Q: How does an antibody grip a site where greasy helix side chains lie among charged ones, next to the exposed backbone of both chain ends?

A: In principle, it must cover the hydrocarbon while giving a partner to each polar group it takes from water. That is the problem posed by this ArnR1-like winged helix-turn-helix domain-containing protein from Euryarchaeota. All structures and binding effects here are computed, and however plausible, none is measured.

Q: The target sequence is: MLNEIEIAVLISICHKTKMSKKVHIPKQYFLNRFKGRKRVYAEKALLSLIKKGYVIKHPTRGEMTYQLTDFGRKECMKFAGS

The starting antibody Fv is: VH: QVQLQESGPGLVKPSETLSLTCTVSGGSISTRNLYWGWIRQPPGKGLEWIGSINYRGITYYNPSLKSRVTISVDTSKNQFSLKMNSMTAADTAVYYCARLYEIRNLRNPRRTTHIIGYWGQGTLVTVSS VL: QSALTQPPSVSGAPGQRVAISCTGSSAKPGDGHSIHWYQQLPRTAPKLLIYGNFFPFSGVPDRFSGSQSGTSASLVITGLQPEDEADYFCQSFEDSQNAVVFGTGTKVTVL

Predicted starting complex, target first:
């Protein structure tokens, strides 16, 4: 079961990737909306989402990027729905 | 896309039983961490939660209504239902079905919360003779 | 008090900031309960705006935000628009009773 910041981070990733499992984006694209203490919690939530299998890392030459798994995309659809 | 549609009579006589059904389409009612709820709103007034049920039949009720409310789920039809006995004029309201997402509280992991991510369009039920 | 209380109404001119408070005696912000916010446009079903005190739901304009301080949670609308004229409800969950609790509702009027 996800907590509130985990679902908020996951939804931010889903929004920025337009629900695509093929798109991979840098952390700042989906975490910049979380300021101050919320950013600290959001960073921890990202690690938890990776551990739980909702998000995977995708290394590039310049920076780490992140993308949805099937499990991550389905969770976004479950929370955000139609 | 998931859609919720209320169905049932718009007019109920005093003392009789209201029976409403919510049909879920575009998604499965048999989904973990989801609850399916009924919420009502008298004309010009606030929102009142009636009760919620999950796909395994675990059901919770508003304590003030519990004595006359039954909520049930039919996973084979992808539907859930509300029955409310002993209707009075005070029960005239728009009745909404809803999909609730259960998640863990960030600050207290022993707590949960329910978030209403999706609402049906609502159906007016009038109690009149 | 046994429910979440909101001001009955607030108003502002277009472009102004309005805030709606949510306080109560149970299932309240001060006890660590999360507050969610819903917008109900005239003659429509409510829709989710903010969850977990702070987090905007998908498609919610940036002018909507949530805050929490002490025993109070607030919905803040900056840059108020005519289409923001609606009823707004806060909601918590009393997990010891597994009960959804709604606030009393606030009518926002755009002058």
């Amino acid at each position: 079961m996800l907590n509130e910041i985990e679902i908020a981070v996951l939804i931010s990733i889903c929004h920025k990737t337009k629900m695509s499992k093929k798109v991979h984006i840098p952390k700042q694209y989906f975490l910049n909306r979380f300021k101050g203490r919320k950013r600290v919690y959001a960073e921890k939530a990202l690690l938890s989402l990776i551990k739980k299998g909702y998000v995977i890392k995708h290394p590039t030459r310049g920076e780490m990027t992140y993308q949805l798994t099937d499990f991550g995309r389905k969770e976004c659809m479950k929370f955000a729905g139609s | 896309q998931v859609q919720l549609q209320e169905s049932g009579p718009g007019l109920v006589k005093p003392s009789e039983t209201l029976s409403l059904t919510c049909t879920v389409s575009g998604g499965s009612i048999s989904t973990r961490n989801l609850y399916w709820g009924w919420i009502r709103q008298p004309p010009g007034k606030g929102l009142e939660w009636i009760g919620s049920i999950n796909y395994r039949g675990i059901t919770y009720y508003n304590p003030s209504l519990k004595s006359r409310v039954t909520i049930s789920v039919d996973t084979s039809k992808n539907q859930f239902s509300l029955k409310m006995n002993s209707m009075t004029a005070a029960d005239t309201a728009v009745y909404y079905c809803a999909r609730l997402y259960e998640i863990r509280n960030l600050r207290n992991p022993r707590r949960t919360t329910h978030i209403i991510g999706y609402w049906g369009q609502g159906t007016l039920v009038t109690v009149s003779s | 008090q046994s429910a979440l209380t909101q001001p009955p109404s607030v108003s502002g001119a277009p472009g102004q900031r309005v805030a709606i408070s949510c306080t109560g005696s149970s299932a309240k912000p001060g006890d660590g309960h999360s507050i969610h916010w819903y917008q109900q446009l005239p003659r429509t079903a409510p829709k989710l705006l903010i969850y977990g005190n702070f987090f905007p739901f998908s498609g919610v304009p940036d002018r909507f935000s949530g805050s929490q301080s002490g025993t109070s949670a607030s919905l803040v609308i900056t840059g108020l628009q005519p289409e923001d004229e609606a009823d707004y409800f806060c909601q918590s969950f009393e997990d010891s009773q597994n009960a959804v609790v709604f606030g009393t509702g606030t009518k926002v009027t755009v002058l």

How are residues labelled?

A: H: marks the binder's heavy chain and L: its light chain; unprefixed residues are the target's. Numbering runs sequentially along each chain, without an antibody scheme. Each trial is built on and compared with the current lead, initially the starting design.

Q: Suppose the first trial changes H:Leu34 to Gln, H:Ile103 to Trp and L:Gly52 to Asn. The leucine rests on Lys78, the isoleucine on Glu4, and the glycine grazes Glu4. Is that an upgrade?

A: No, a large predicted downgrade. No reliable pose emerges, so contacts cannot explain it, though crowding near Glu4 is conceivable.

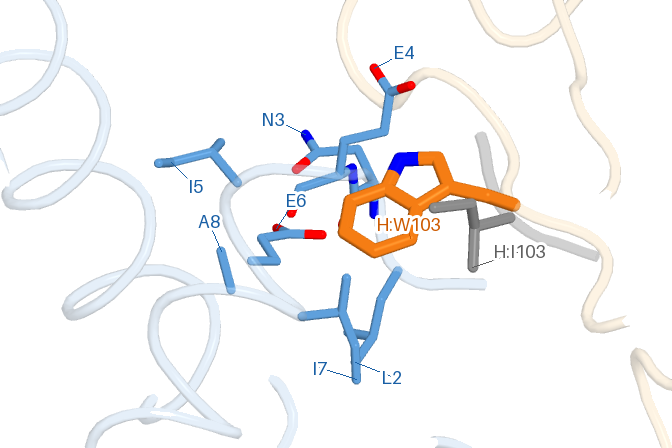
H:Ile103 to Trp, overlaid on the earlier pose near Leu2 through Ala8, with the old side chain gray, the new orange and target residues blue. Dashes in these pictures mark polar contacts in a single prediction; a bond that most other predictions lack is treated as absent in the text.

Q: H:Glu102 touches Met1, H:Ile115 touches Phe79, and L:Ser34 hydrogen-bonds to Glu4. Explain the effect of H:Glu102 to Met, H:Ile115 to Leu and L:Ser34 to Gly.

A: They severely impair predicted binding. Methionine still reaches Met1, but leucine leaves Phe79, and glycine has no hydroxyl to offer Glu4. Either loss could matter.

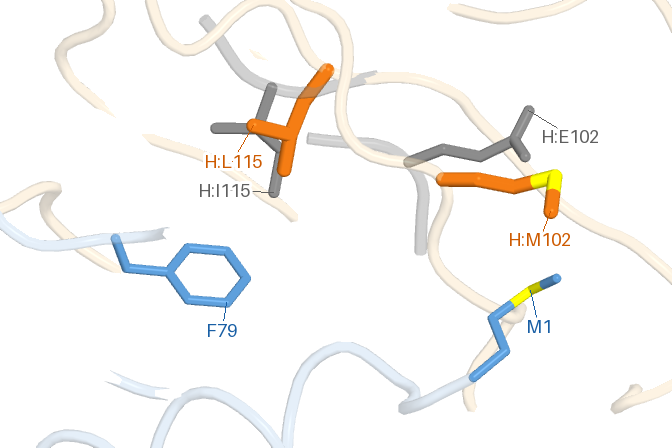
H:Glu102 to Met and H:Ile115 to Leu, with Met1 and Phe79.

Q: Can I safely order H:Arg99 to Lys with L:Gly52 to Phe? The arginine hydrogen-bonds to Lys78's backbone, and the glycine skims Glu4.

A: No, predicted binding drops sharply. Lysine keeps the bond and phenylalanine meets Glu4, but H:Tyr101 loses its bond to Glu75 and H:Lys99's loop loosens its backbone pairing with Leu2. The added bulk may displace the loop.

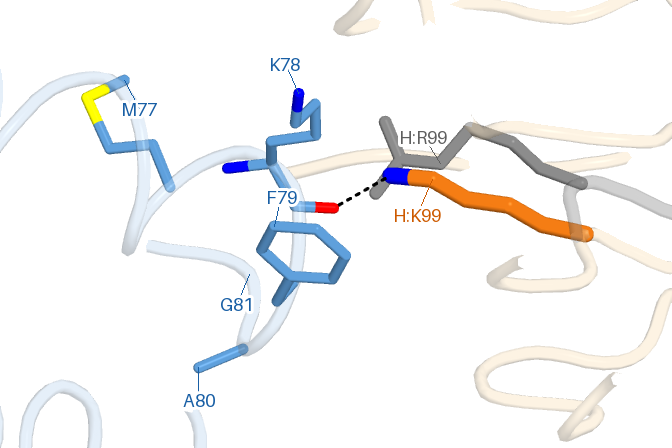
H:Arg99 to Lys, beside Met77 through Gly81.

Q: H:Tyr101 in CDR-H3 bonds to Glu75 and lies against Lys78 and Phe79; framework L:Tyr51 covers Ala8 and Phe79. How do H:Tyr101 to Glu and L:Tyr51 to Gly affect recognition?

A: Modelled recognition suffers badly. Glutamate forms a salt bridge with Lys78 but sits near the like-charged Glu75, while glycine loses contact. Repulsion and the missing rings probably outweigh the bridge.

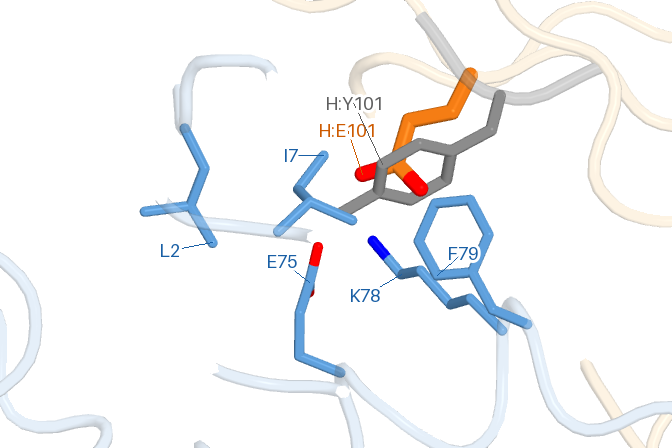
H:Tyr101 to Glu, with Glu75, Lys78 and Phe79.

Q: H:Arg32 bonds through its backbone to Lys78, H:Arg107 has no stable contact, and L:Phe54 leans on Lys38. Would H:Arg32 to Thr, H:Arg107 to Leu and L:Phe54 to Ser be an upgrade?

A: Yes, a predicted upgrade, and this becomes the current lead. Threonine adds a hydrogen bond to Lys78, serine bonds to Lys38, and leucine brushes Tyr41, which H:Leu106 now contacts. Shedding positive charge near the target's lysines may help, but no change is tested alone.

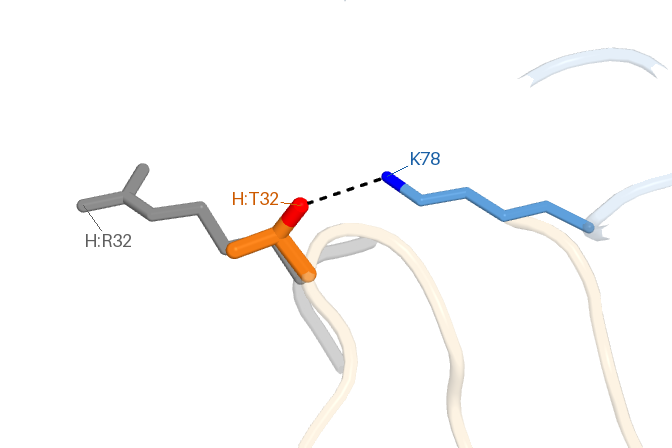
H:Arg32 to Thr, beside Lys78.

Q: Explain the effect of H:Tyr101 to Asp with H:Arg104 to Asn. The tyrosine touches Ile7, Glu75, Lys78 and Phe79; the arginine contacts Met1 and Asn3 and pairs backbones with Leu2 and Glu4.

A: They greatly impair predicted binding. Asparagine preserves those contacts, whereas aspartate merely grazes Phe79. As with glutamate, an acid seems a poor substitute for this ring.

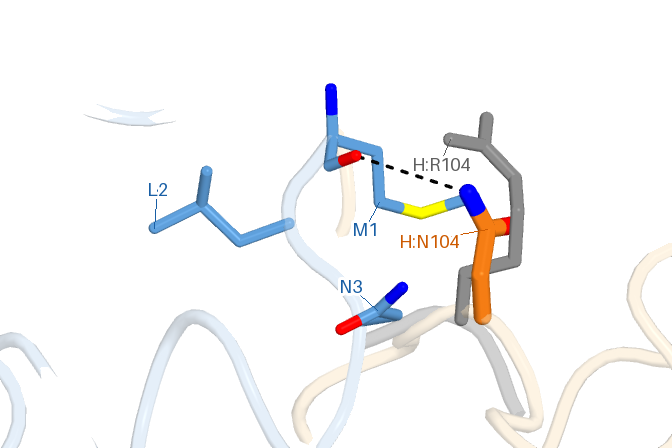
H:Arg104 to Asn, with Met1, Leu2 and Asn3.

Q: Can I order H:Thr32 to Ser and L:Ile35 to Val without losing binding? The threonine bonds to Lys78; the isoleucine makes no lasting contact.

A: Yes, binding is expected to hold steady, and the current lead stays. Serine keeps the bonds and valine stays clear, suggesting that threonine's methyl is dispensable.

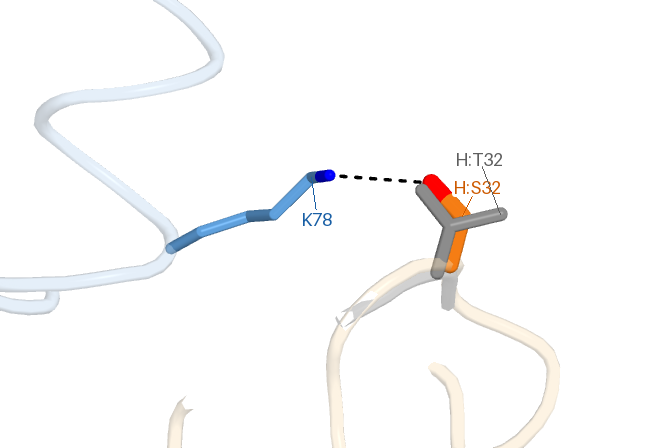
H:Thr32 to Ser, beside Lys78.

Q: H:Arg104 lies along Met1 through Glu4, its hydrogen bonds including one to Met1's backbone, and H:Asn105 brushes Asn3 and Glu4. How do H:Arg104 to Leu and H:Asn105 to Pro affect recognition?

A: Predicted recognition suffers. Backbone pairing survives and proline skims Glu4, but the Met1 bond goes, and the light chain slips off Phe79 and Ala80. Those losses may be responsible.

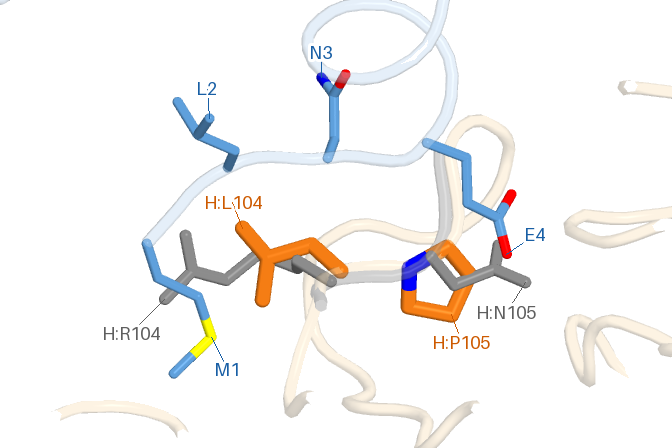
H:Arg104 to Leu and H:Asn105 to Pro, along Met1 through Glu4.

Q: Suppose we change H:Ile103 to Ala and L:Ser54 to Tyr. The isoleucine presses on Leu2 and Glu4; the serine bonds to Lys38. An upgrade?

A: Yes, by prediction, and this is now the current lead. Alanine lightly touches Met1, Leu2, Glu4 and Ile7, tyrosine lies against Lys38, and H:Thr113 reaches Glu4. A smaller residue may let CDR-H3 settle closer.

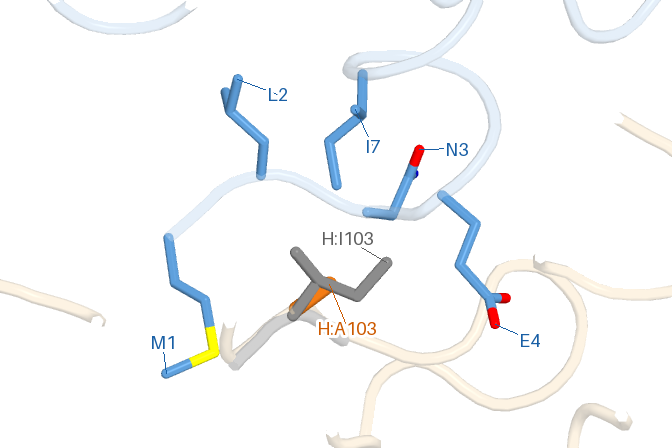
H:Ile103 to Ala, with Met1 through Glu4 and Ile7.

Q: Explain the effect of H:Glu102 to Leu, H:Asn105 to His and H:Ile115 to Met. The old residues respectively touch Met1, graze Asn3 and Glu4, and contact Phe79.

A: They impair predicted binding. Leucine and histidine keep similar contacts, but methionine moves to Ile7, and L:Tyr51 also leaves Phe79. Isoleucine's shape may hold that cluster together.

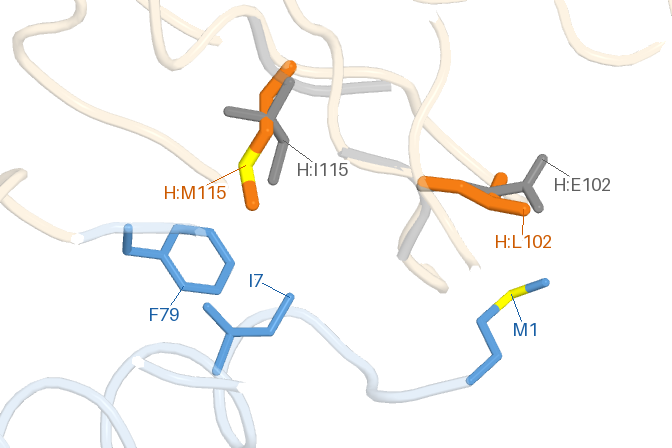
H:Ile115 to Met and H:Glu102 to Leu, with Met1, Ile7 and Phe79.

Q: H:Leu34 brushes Lys78, H:Thr113 touches Glu4, and H:Leu106 covers Ile5 and Tyr41 while its backbone bonds to Glu4. Can I safely order H:Leu34 to Glu, H:Leu106 to Pro and H:Thr113 to Val?

A: No, predicted binding falls steeply. Glutamate gains no salt bridge and valine still touches Glu4. Proline, lacking an amide hydrogen, loses the Glu4 bond and also leaves Tyr41, making it the likeliest cause.

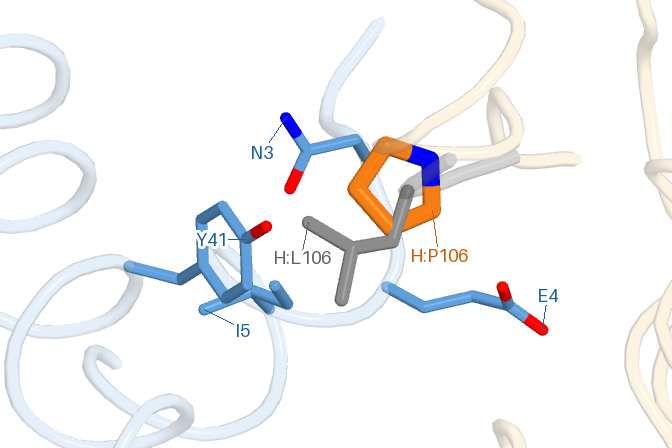
H:Leu106 to Pro, with Asn3, Glu4, Ile5 and Tyr41.

Q: H:Ala103 skims the target's N-terminal stretch and H:Leu107 skims Tyr41. What happens to recognition on reverting H:Ala103 to Ile and H:Leu107 to Arg?

A: It suffers in the prediction. Isoleucine contacts Glu4, and arginine finds no steady partner. At least one of the earlier changes apparently helps, though which is unresolved.

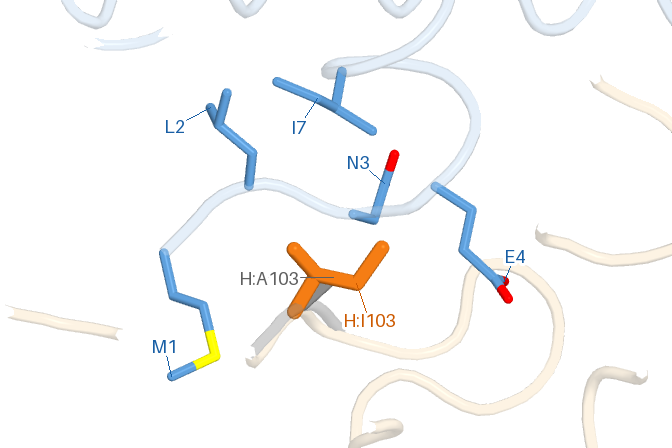
H:Ala103 to Ile, with Met1 through Glu4 and Ile7.

Q: Would H:Asn33 to Tyr with H:Glu102 to Tyr be an upgrade? The asparagine grazes Met1, Glu75 and Lys78; the glutamate touches Met1.

A: No, a predicted downgrade. Both rings meet Met1, and H:Tyr33 bonds to its backbone. These contacts do not explain the decline.

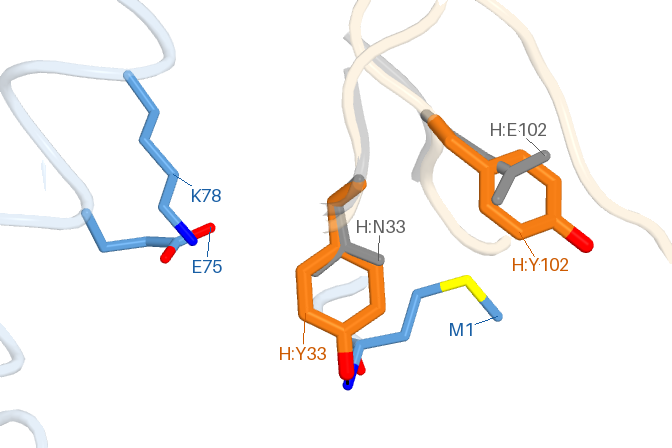
H:Asn33 to Tyr and H:Glu102 to Tyr, with Met1, Glu75 and Lys78.

Q: Explain the effect of H:Arg104 to Lys, H:Asn105 to Pro, H:Gly117 to Asn and L:Tyr54 to Ser. The arginine runs along Met1 through Glu4, the asparagine brushes Asn3 and Glu4, the glycine has no stable contact, and the tyrosine touches Lys38.

A: Together they enhance predicted binding and become the current lead. Lysine and proline preserve the contacts, H:Asn117 bonds to Phe79's backbone, and serine bonds to Lys38 through backbone and side chain. The new bonds may help, but proline has also accompanied a loss and removing this serine a gain, so credit is uncertain.

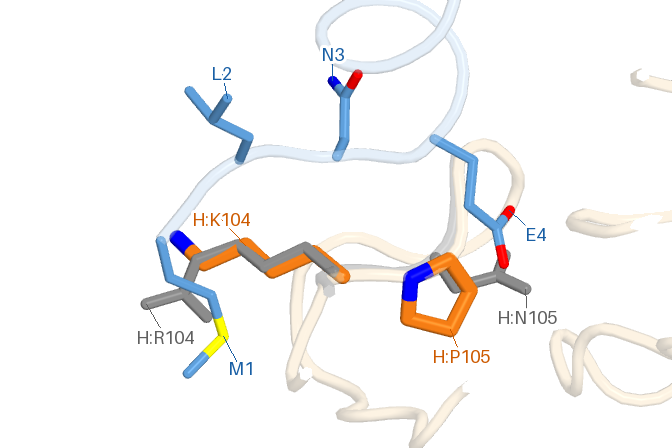
H:Arg104 to Lys and H:Asn105 to Pro, along Met1 through Glu4.

Q: Neither H:Arg110 nor L:Gly30 steadily touches the target. Can I safely order H:Arg110 to Gly with L:Gly30 to Ile?

A: Yes, predicted binding holds level, leaving the current lead in place. Both new residues remain off the interface, which probably explains the tolerance.

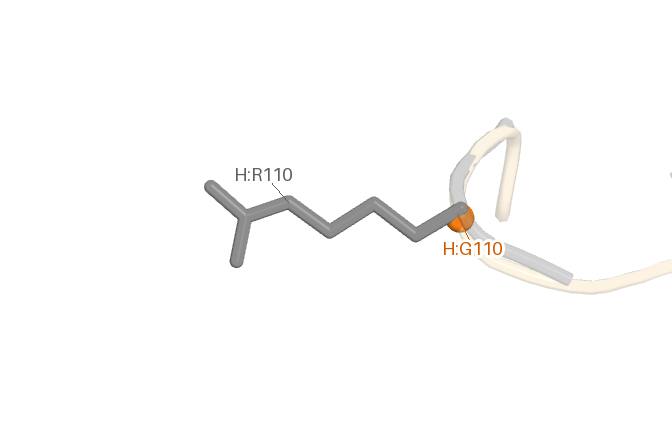
H:Arg110 to Gly, with no target residue near enough to draw.

Q: H:Thr31 rests on Lys78, and H:Asn117 bonds to Phe79's backbone. How do H:Thr31 to Arg and H:Asn117 to Pro affect recognition?

A: Modelled recognition looks essentially the same, so neither is kept. Arginine only grazes Lys78, while proline rests against Phe79 and H:Arg99 gains a bond to Met77's backbone, perhaps offsetting the lost bond.

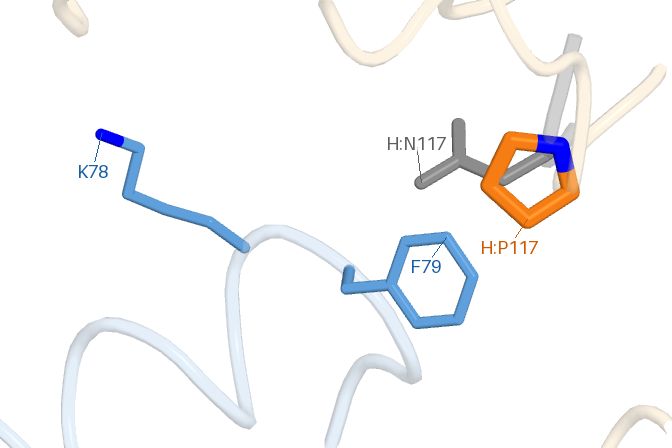
H:Asn117 to Pro, with Lys78 and Phe79.

Q: Suppose we change H:Pro105 to Ala and L:Ser34 to Lys. The proline brushes Asn3 and Glu4; the serine bonds to Glu4. An upgrade?

A: No, a predicted downgrade. Alanine makes the same light contacts, and lysine touches Glu4 without a hydrogen bond or salt bridge. As with glycine, the missing hydroxyl may matter, though so might losing proline's rigidity.

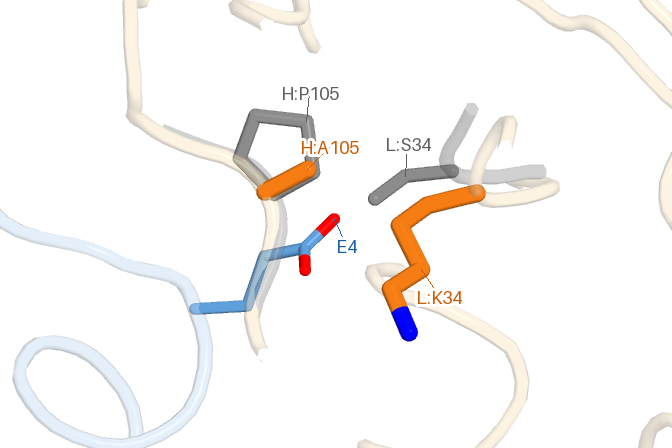
H:Pro105 to Ala and L:Ser34 to Lys, beside Glu4.

Q: Which design comes out best overall?

A: The current lead, with a confidently modelled interface and far better predicted binding than the start. It carries H:Thr32, H:Ala103, H:Lys104, H:Pro105, H:Leu107, H:Asn117 and L:Ser54.

Its sequence is: VH: QVQLQESGPGLVKPSETLSLTCTVSGGSISTTNLYWGWIRQPPGKGLEWIGSINYRGITYYNPSLKSRVTISVDTSKNQFSLKMNSMTAADTAVYYCARLYEAKPLLNPRRTTHIINYWGQGTLVTVSS VL: QSALTQPPSVSGAPGQRVAISCTGSSAKPGDGHSIHWYQQLPRTAPKLLIYGNSFPFSGVPDRFSGSQSGTSASLVITGLQPEDEADYFCQSFEDSQNAVVFGTGTKVTVL

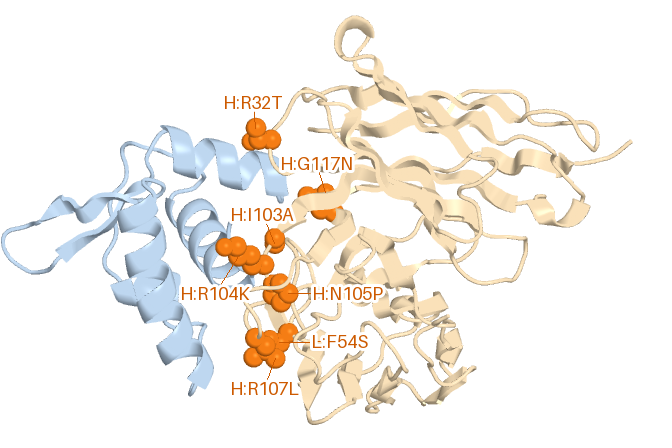
The final complex, target pale blue and binder pale orange, with side chains that differ from the start as orange spheres.

Q: What does this target want from a binder?

A: The predictions favor hydrophobic cover for Phe79 from H:Tyr101, H:Ile115, L:Tyr51 and L:Phe57, with H:Tyr101 also bonding to Glu75. L:Phe55 covers Ile5, Ala8 and Phe34, and H:Leu106 covers Ile5 and Tyr41.

At the N-terminus, they favor backbone bonds from H:Lys104 and H:Leu106, probably a small residue at H:103, and the hydroxyl of L:Ser34 for Glu4. Lys78 suits threonine or serine at H:32, with H:Arg99 holding its backbone. Lys38 accepts serine or tyrosine at L:54.

They argue against acids at H:101, proline at H:106, bulk at L:52, and replacing H:Glu102, H:Ile115 or L:Ser34. Since every change is tested alongside others, these preferences remain inferences.